Client: The target is a beta-lactamase from Erysipelotrichales: MNKKEVKALEMKTKENDLEAIKTLAQAYFNGDGVKKSKGKAIELYTQGAELGDGECAYILGDYYERGLIVRQDYNKSRHFYMIAAKAHHPKATYKMGYYLEYGYGIYKDEKEAQKYYEEAKKLGYHA

The starting nanobody, numbered sequentially rather than by an antibody scheme, is: QVQLQESGGGLVQPGGSLRLSCAASGTIRKLLDMGWYRQAPGKERELVASINFFRDAAYAESVEGRFTISRDNVKNTLYLQMNSLKPEDTAMYYCRDMLHGSWGQGTQVTVSS

Predicted starting complex, target first:
């Protein structure tokens, strides 16, 4: 990615363009046409998640679940996975079922977990 | 409770390869959210690779491109393929069930010239 493409993406992110947000976040994460910056990638993914984007929210849920990039935090992970599930993200919807089944920082609720698993199937996710 | 047992460690020269295994037994759950950690002398235990339910892998920057995590849910076994090993990879390696916090006993990897 060249400097003109980066500038165009930066302008679009200021206009809350979700595709530009995701593209630029991935570029900062990988150092593609920009100096690698996980911090800037997280800021952009946070912007997208707060706008309700399912992919941005799923990525942050995964980051907080694993703790490789940010300090591990199951409460934040659950928060972002729920945002992604409300946006009909299939993997995040399944992950909410998983959190409820196994009690990841939340009460266990197998009946509610089953509802999430069935919804994930309707969204096209197959375990 | 899940019991985890690592194997496959050893002594290897720089640039060499090792494949670690982690066998799960006991009250068996699928190996869903699993990780490999390592602890060098005098350092804190650190996560080097993880694999989630969807088989999406993630790596510490220090091992990315050299290590590959995988799992075989038929055998209930987690693997870590370690290539291009460096002296700084010398550590005790542990597998972990990240859902329940269970640890294995560890297997030593020593990379020396």
């Amino acid at each position: 990615m060249n400097k003109k493409e980066v500038k165009a993406l930066e302008m679009k992110t200021k206009e809350n363009d979700l595709e530009a947000i995701k593209t630029l976040a991935q570029a900062y994460f990988n150092g593609d046409g920009v100096k690698k910056s996980k911090g800037k990638a997280i800021e952009l993914y946070t912007q997208g998640a707060e706008l309700g984007d399912g992919e941005c929210a799923y990525i942050l849920g995964d980051y907080y679940e694993r703790g490789l990039i940010v300090r591990q935090d199951y409460n934040k992970s659950r928060h972002f996975y729920m945002i992604a599930a409300k946006a009909h993200h299939p993997k995040a919807t399944y992950k909410m079922g998983y959190y409820l089944e196994y009690g990841y920082g939340i009460y266990k609720d197998e009946k509610e977990a089953q509802k999430y698993y069935e919804e994930a199937k309707k969204l096209g996710y197959h375990a | 409770q899940v019991q985890l047992q690592e194997s496959g460690g050893g002594l290897v020269q720089p640039g060499g390869s090792l494949r670690l295994s982690c066998a799960a037994s006991g009250t068996i759950r699928k190996l869903l959210d699993m990780g490999w950690y390592r602890q060098a002398p005098g350092k804190e235990r650190e996560l080097v690779a993880s694999i989630n339910f969807f088989r999406d892998a993630a790596y510490a920057e220090s091992v990315e491109g050299r290590f590959t995590i995988s799992r075989d849910n038929v055998k209930n076994t987690l693997y870590l393929q370690m290539n291009s090993l460096k002296p700084e990879d010398t550590a005790m390696y542990y597998c972990r069930d990240m859902l329940h916090g269970s640890w294995g006993q560890g297997t030593q990897v020593t990379v020396s010239s």

Consultant: The structures and binding effects here all come from computation, not measurement.

Client: Evaluate the effect of L31R/M98W on the binder's affinity for the target.

Consultant: Predicted affinity increases, making this the best design so far. The starting nanobody has no reliable binding mode, whereas this mutant settles into one. Its Trp98, in CDR3, lies against target Glu65 and Arg66, while Arg31, in CDR1, makes no lasting contact. The broad indole ring plausibly suits those long side chains, but the two swaps aren't tested separately.

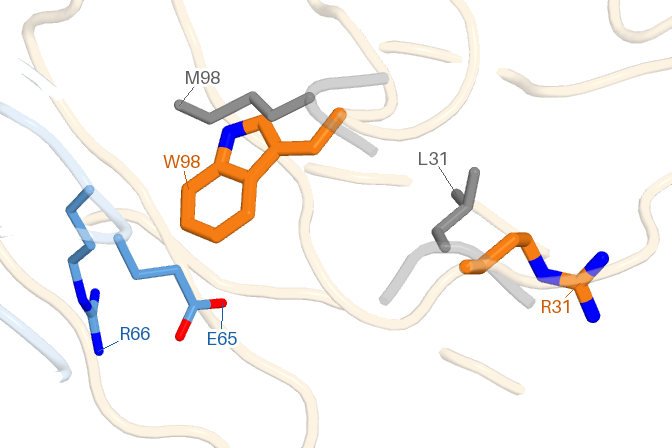
M98W and L31R with target Glu65 and Arg66, showing old side chains in gray, new ones in orange and target residues in blue. These views use one predicted model apiece and draw its polar contacts as dashes; the text follows the consensus of the predictions, so the two can differ.

Client: Building on that, what's the verdict on F54Y/A58Y?

Consultant: Unfavourable, with much weaker predicted binding. Beforehand, Phe54 in the binder's CDR2 nestles among target Lys91, Tyr94, Lys95 and Tyr125, and binder Ala58 rests on target Arg66. The mutant has no convincing placement. Either the added hydroxyl or the ring replacing a methyl may crowd the interface.

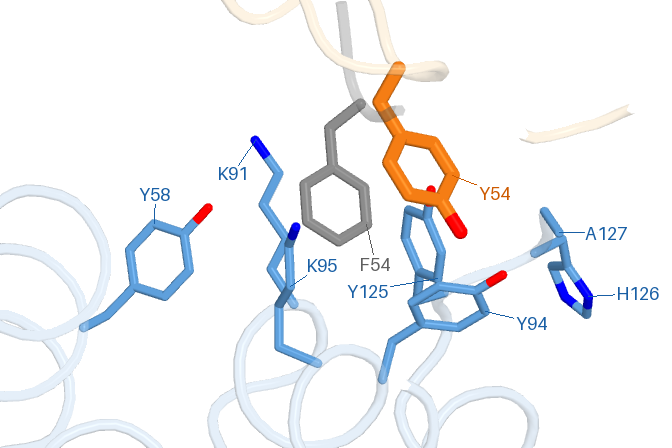
F54Y overlaid on the earlier pose, among target Lys91, Tyr94, Lys95 and Tyr125.

Client: Any binding benefit from F53Y/F54V?

Consultant: None. It's a large predicted liability. Binder Phe53 normally lies against target Tyr94, Tyr125 and Ala127, forming an aromatic patch with Phe54, but the mutant finds no dependable fit. Short, branched valine may leave much of the Phe54 site empty, though either swap could contribute.

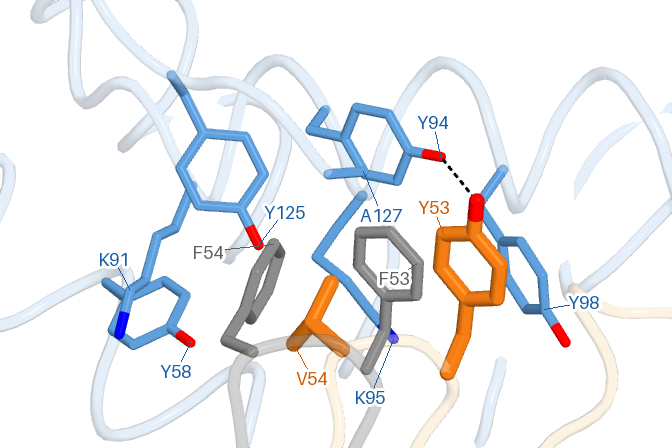
F53Y and F54V near target Tyr94, Lys95, Tyr125 and Ala127.

Client: Is F54L/Y59W tolerated without loss of affinity?

Consultant: No, modelled affinity falls sharply, and the binding mode becomes uncertain. Leucine keeps binder position 54 hydrophobic but lacks the flat face that probably suits the target's tyrosines and lysine stems. Binder Tyr59 only grazes target Leu68, although a bulkier tryptophan there could cause trouble of its own.

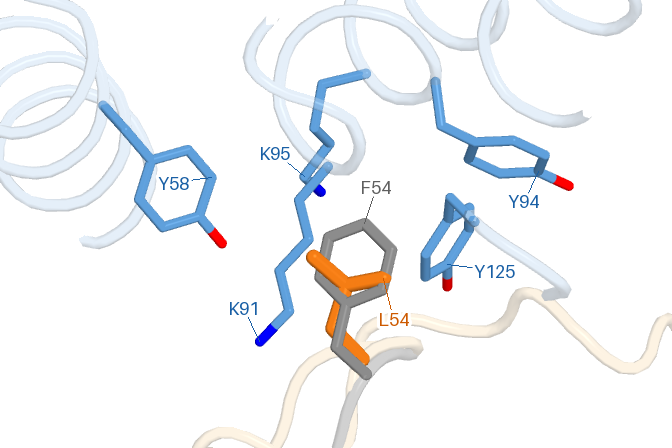
F54L among target Lys91, Tyr94, Lys95 and Tyr125.

Client: Would F54V/D56P/Y59W be a stronger or a weaker candidate?

Consultant: Far weaker, the predictions suggest, with no credible complex. Besides losing the Phe54 ring, the binder gives up Asp56, which forms a salt bridge with target Lys91 and a backbone hydrogen bond with target Arg66. Proline removes that charge and constrains the loop, so there are several possible causes.

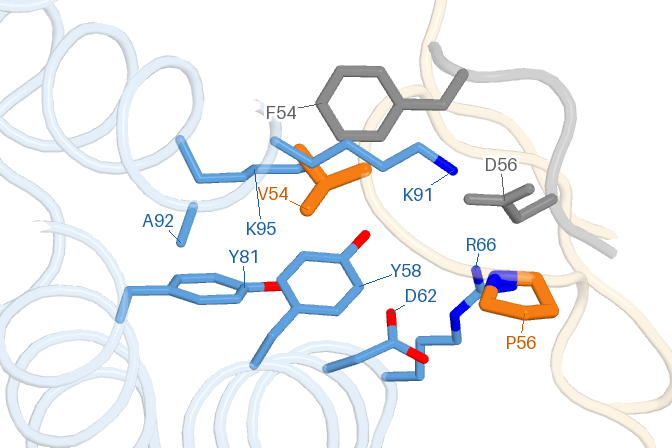
F54V and D56P overlaid on the earlier pose, near target Tyr58, Arg66, Lys91 and Lys95.

Client: Evaluate the effect of D33T/Y59F on affinity.

Consultant: Computed affinity decreases greatly, and no clear binding mode remains. Binder Asp33 pairs with target Lys95 despite sitting near the like-charged target Glu65. Neutral threonine cannot keep that salt bridge, which may matter more than relieving the repulsion. Binder Tyr59, beside target Leu68, also loses its hydroxyl.

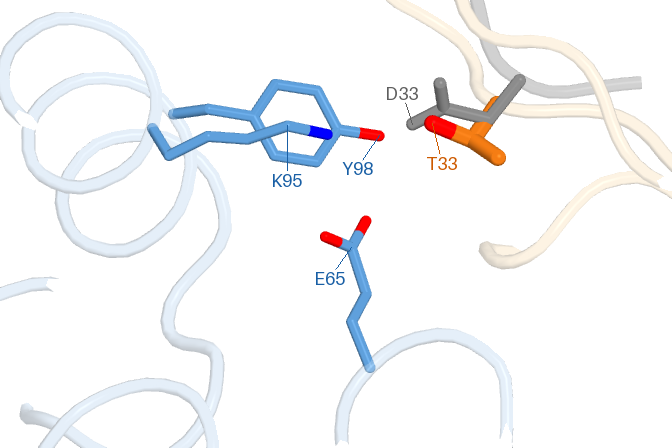
D33T beside target Glu65, Lys95 and Tyr98.

Client: What's the verdict on S50W/D56E?

Consultant: Unfavourable: predicted binding is much weaker, and the mutant can't be placed reliably. Binder Ser50 hydrogen-bonds to target Arg66, and tryptophan probably overfills that small space. Glutamate preserves the charge that binder Asp56 offers target Lys91, so it is chemically the milder swap.

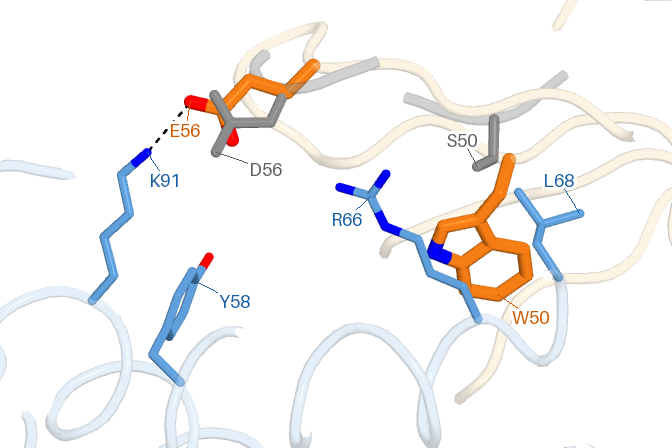
S50W and D56E near target Tyr58, Arg66, Leu68 and Lys91.

Client: Any binding benefit from K30N/N52D/F54Y?

Consultant: None. The prediction shows a serious liability and no settled complex. Binder Lys30 has no stable contact at this stage, while Asn52 brushes target Tyr58, Asp62 and Arg66. An aspartate there might repel Asp62, and the Phe54 ring again acquires a hydroxyl that its site may not accommodate.

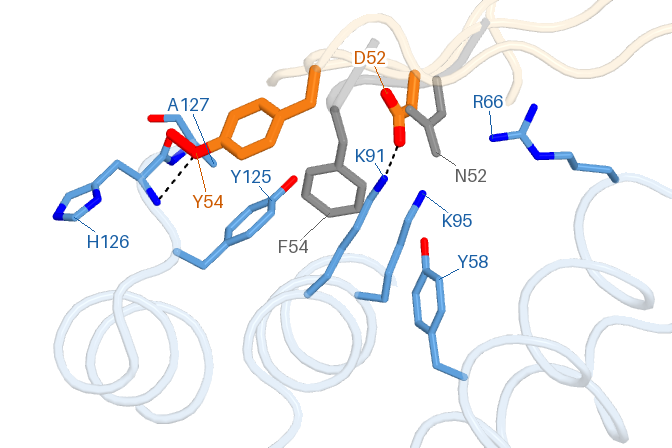
N52D and F54Y near target Tyr58, Arg66, Lys91 and Tyr125.

Client: Is S50N/F54M tolerated without loss of affinity?

Consultant: No, much of the predicted affinity is lost, along with any trustworthy placement. Asparagine is polar but may not reproduce binder Ser50's hydrogen bonds to target Arg66. Likewise, flexible methionine may be a poor substitute for a rigid ring against target Tyr94 and Tyr125.

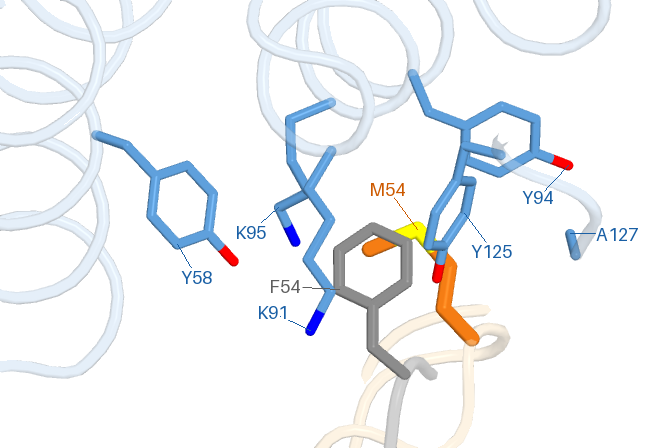
F54M among target Lys91, Tyr94, Lys95 and Tyr125.

Client: Would D56E/H100L be a stronger or a weaker candidate?

Consultant: Stronger, by prediction, and it becomes the best design so far. Binder Glu56 keeps aspartate's links to target Lys91 and Arg66, and also packs against and hydrogen-bonds to target Tyr58. The extra methylene seems to give useful reach, despite bringing the acid near target Asp62. Neither histidine nor leucine at binder position 100 holds a contact, while binder Arg29 now meets target Tyr102. This also points to Trp50 as the likelier problem in S50W/D56E.

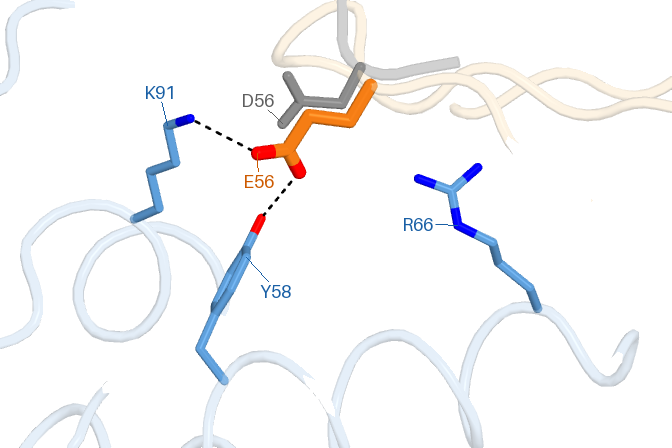
D56E beside target Tyr58, Arg66 and Lys91.

Client: Evaluate the effect of M34L/F53Y on affinity.

Consultant: Modelled affinity increases, so both swaps carry forward. Binder Tyr53 retains phenylalanine's contacts with target Tyr94 and Ala127 and regains one with Tyr125. Binder position 34 stays out of the interface, and Arg29 slips off target Tyr102. These small shifts don't establish which swap helps, but they cast suspicion on the valine in F53Y/F54V.

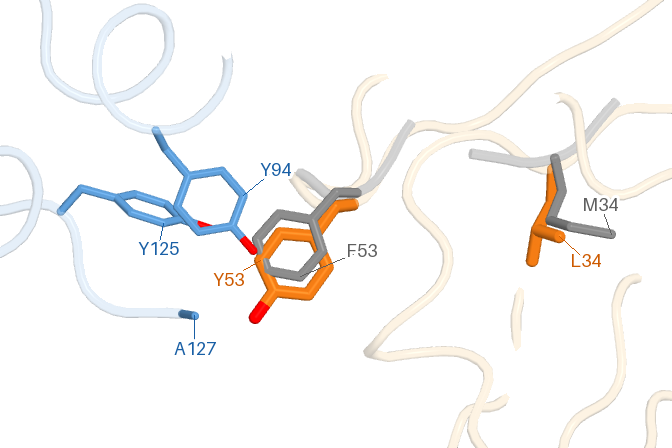
F53Y and M34L, with target Tyr94, Tyr125 and Ala127.

Client: What's the verdict on D33E/F54Y?

Consultant: Unfavourable, with far weaker expected binding and no well-defined complex. Both swaps look conservative, yet a longer acid at binder position 33 may miss target Lys95 or approach target Glu65 too closely. Tyrosine at binder position 54 again accompanies a collapse, though it is never tested alone.

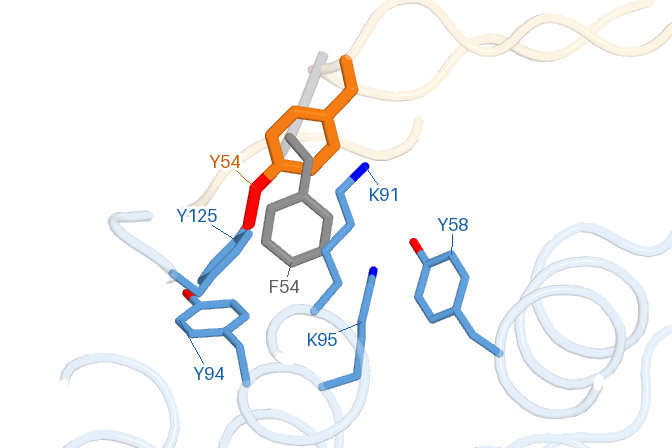
F54Y surrounded by target Tyr58, Lys91, Tyr94, Lys95 and Tyr125.

Client: Is I51Y/Y53I tolerated without loss of affinity?

Consultant: Yes, with predicted affinity about unchanged, so the best design so far stays as it is. Binder position 51 only skims target Arg66 either way. Ile53 keeps target Tyr94 but trades Tyr125 and Ala127 for Lys95 and Tyr98, and binder Phe54 picks up target Tyr58. The new packing apparently offsets what is lost.

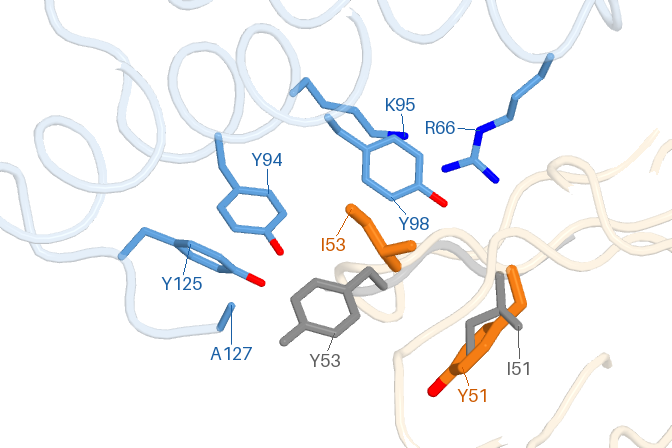
I51Y and Y53I near target Arg66, Tyr94, Lys95 and Tyr98.

Client: Would K30M/A57S be a stronger or a weaker candidate?

Consultant: Much weaker, going by the prediction. Binder position 30 lacks a steady partner before and after, and position 57 remains in glancing contact with target Arg66. Elsewhere, binder Tyr53 loses its packing against target Tyr94, but the contacts don't really explain so large a drop.

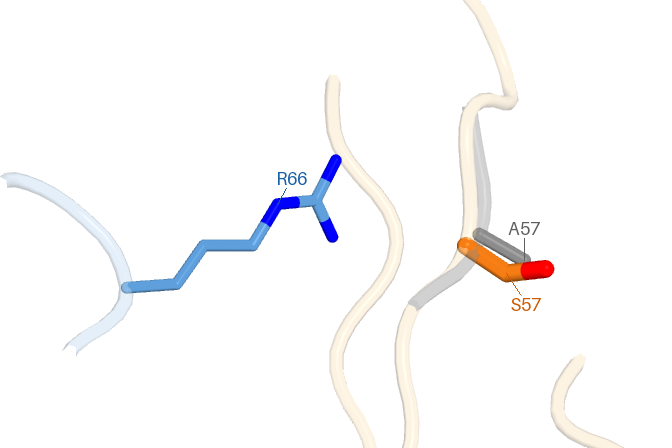
A57S beside target Arg66.

Client: Evaluate the effect of L32P/E56D on affinity.

Consultant: Predicted affinity decreases steeply, leaving no reliable fit. Shortening binder Glu56 probably sacrifices its hold on target Tyr58, yet earlier designs dock with aspartate there. That suggests proline contributes, perhaps by distorting CDR1, since the Leu32 it replaces hardly reaches target Tyr98.

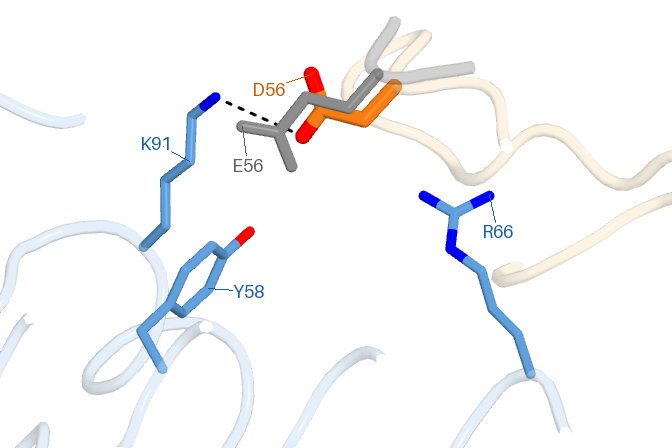
E56D beside target Tyr58, Arg66 and Lys91.

Client: What's the verdict on R31H/R55G/L99M?

Consultant: Favourable: predicted binding improves, and this is now the best design so far. Where binder Leu99 meets only target Tyr98 and Tyr104, Met99 also reaches Glu65, Tyr74 and Tyr99 and makes a backbone hydrogen bond with Tyr104. Its unbranched, polarizable side chain seems well suited to this tyrosine cluster. Binder His31 rests against target Tyr94 and Tyr98, where arginine has no lasting contact, and position 55 stays unengaged. Elsewhere, binder Arg29 and Phe54 gain target Tyr102 and Tyr58 respectively, while binder Ala58 leaves target Arg66. No single swap can take the credit.

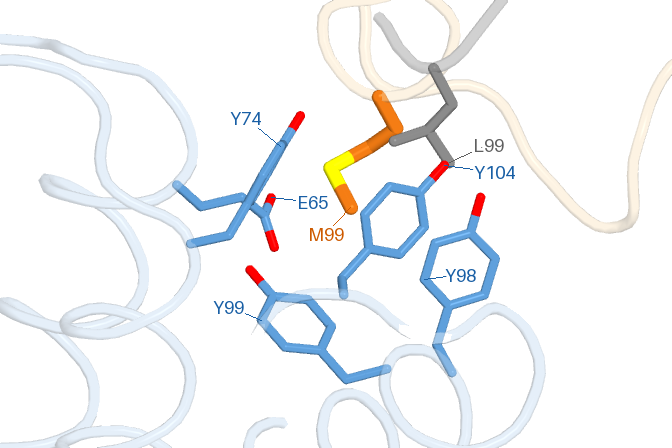
L99M among target Glu65, Tyr74, Tyr98, Tyr99 and Tyr104.

Client: Any binding benefit from K30P/H31L/M99L?

Consultant: None. It's a major computed liability. In the best design so far, Lys30 forms a salt bridge with target Glu101, which proline abolishes. Binder Leu31 loses histidine's contacts with target Tyr94 and Tyr98, and Leu99 merely brushes target Tyr98 and Tyr104. Binder Ala58 returns to target Arg66, but Asn52 leaves it, and binder Trp98 loses a hydrogen bond to target Glu65. These losses probably add up.

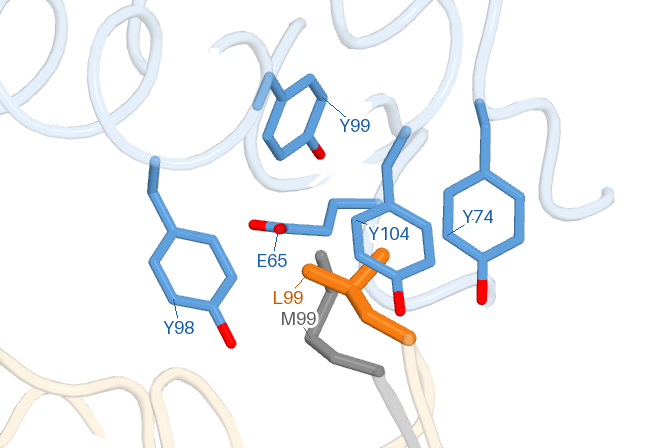
M99L among target Glu65, Tyr74, Tyr98, Tyr99 and Tyr104.

Client: Is R29I/A57W/M99W tolerated without loss of affinity?

Consultant: No, expected affinity drops heavily, and no convincing complex emerges. Binder Arg29 hydrogen-bonds to target Tyr98 and Tyr104 and lies against Tyr98 and Tyr102, whereas isoleucine's side chain offers no hydrogen bonds. Tryptophan may also be too bulky, either in Met99's tyrosine cluster or at binder position 57 beside target Arg66.

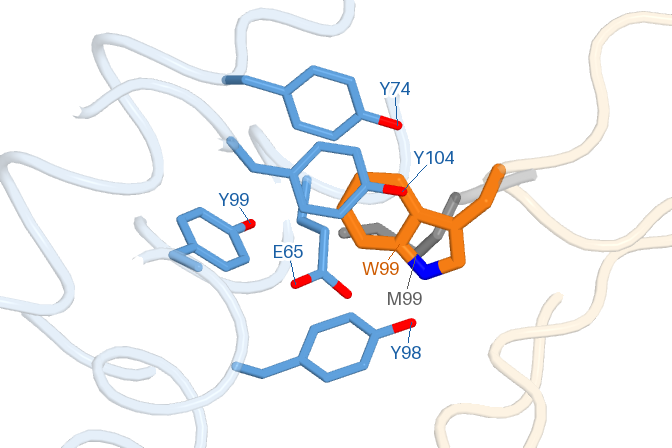
M99W overlaid on the earlier pose, near target Tyr74, Tyr98, Tyr99 and Tyr104.

Client: Would H31L/W98R/L100H be a stronger or a weaker candidate?

Consultant: Far weaker, it seems from the prediction. Binder Arg98 gains a salt bridge with target Glu65 and still lies against Arg66, but lacks tryptophan's packing on Glu65 and its backbone hydrogen bond with target Tyr74. Binder Leu31 again disengages, and His100 loses leucine's light touch on target Tyr104. Binder Arg29, Asn52 and Tyr53 each shed a packing contact, while Leu32 and Ala58 gain some. The new charge pair apparently can't make up for the poorer fit.

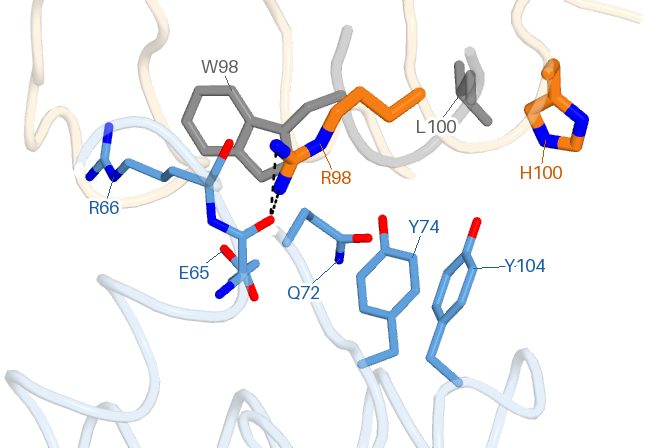
W98R and L100H near target Glu65, Arg66, Tyr74 and Tyr104.

Client: Which design comes out best overall?

Consultant: The one carrying L31H/M34L/F53Y/R55G/D56E/M98W/L99M/H100L relative to the start. It is predicted to bind far better than the starting nanobody, with a confidently modelled interface.

Its sequence is: QVQLQESGGGLVQPGGSLRLSCAASGTIRKHLDLGWYRQAPGKERELVASINYFGEAAYAESVEGRFTISRDNVKNTLYLQMNSLKPEDTAMYYCRDWMLGSWGQGTQVTVSS

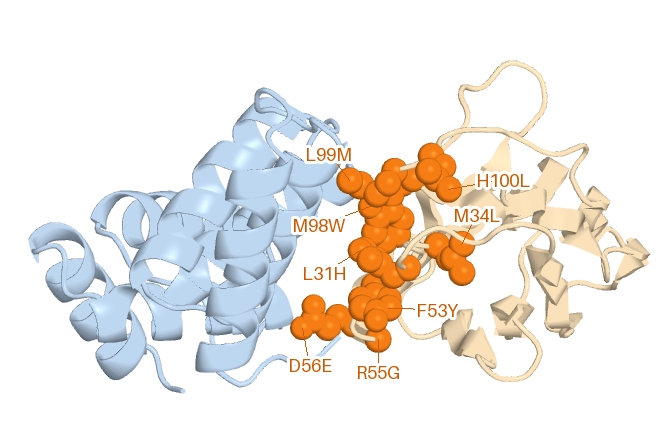
The whole final complex, with the target pale blue, the binder pale orange and side chains that differ from the start as orange spheres.

Client: What does this target want from a binder?

Consultant: The predictions favour close packing against its many tyrosines, supported by well-placed charges. Because the swaps come in groups, each position's preference is an inference.

In CDR2, they favour phenylalanine at 54, among target Tyr58, Lys91, Tyr94, Lys95 and Tyr125. Every mutant with tyrosine, valine, leucine or methionine there fares far worse. Position 53 is more forgiving, accepting an aromatic ring or, alongside I51Y, isoleucine. A small serine at 50 suits target Arg66, and glutamate at 56 reaches both target Lys91 and Tyr58.

In CDR3, they favour tryptophan at 98 against target Glu65 and Arg66, and flexible methionine at 99 within the tyrosine cluster. In CDR1, Arg29 and His31 engage target tyrosines, while Lys30 and Asp33 pair with target Glu101 and Lys95 respectively.

The predictions discourage prolines at binder positions 30, 32 and 56, large rings at the small positions 50, 57 and 58, and leucine in place of His31. Even conservative swaps deserve caution at Asp33 and Phe54, where exact length and shape appear to matter.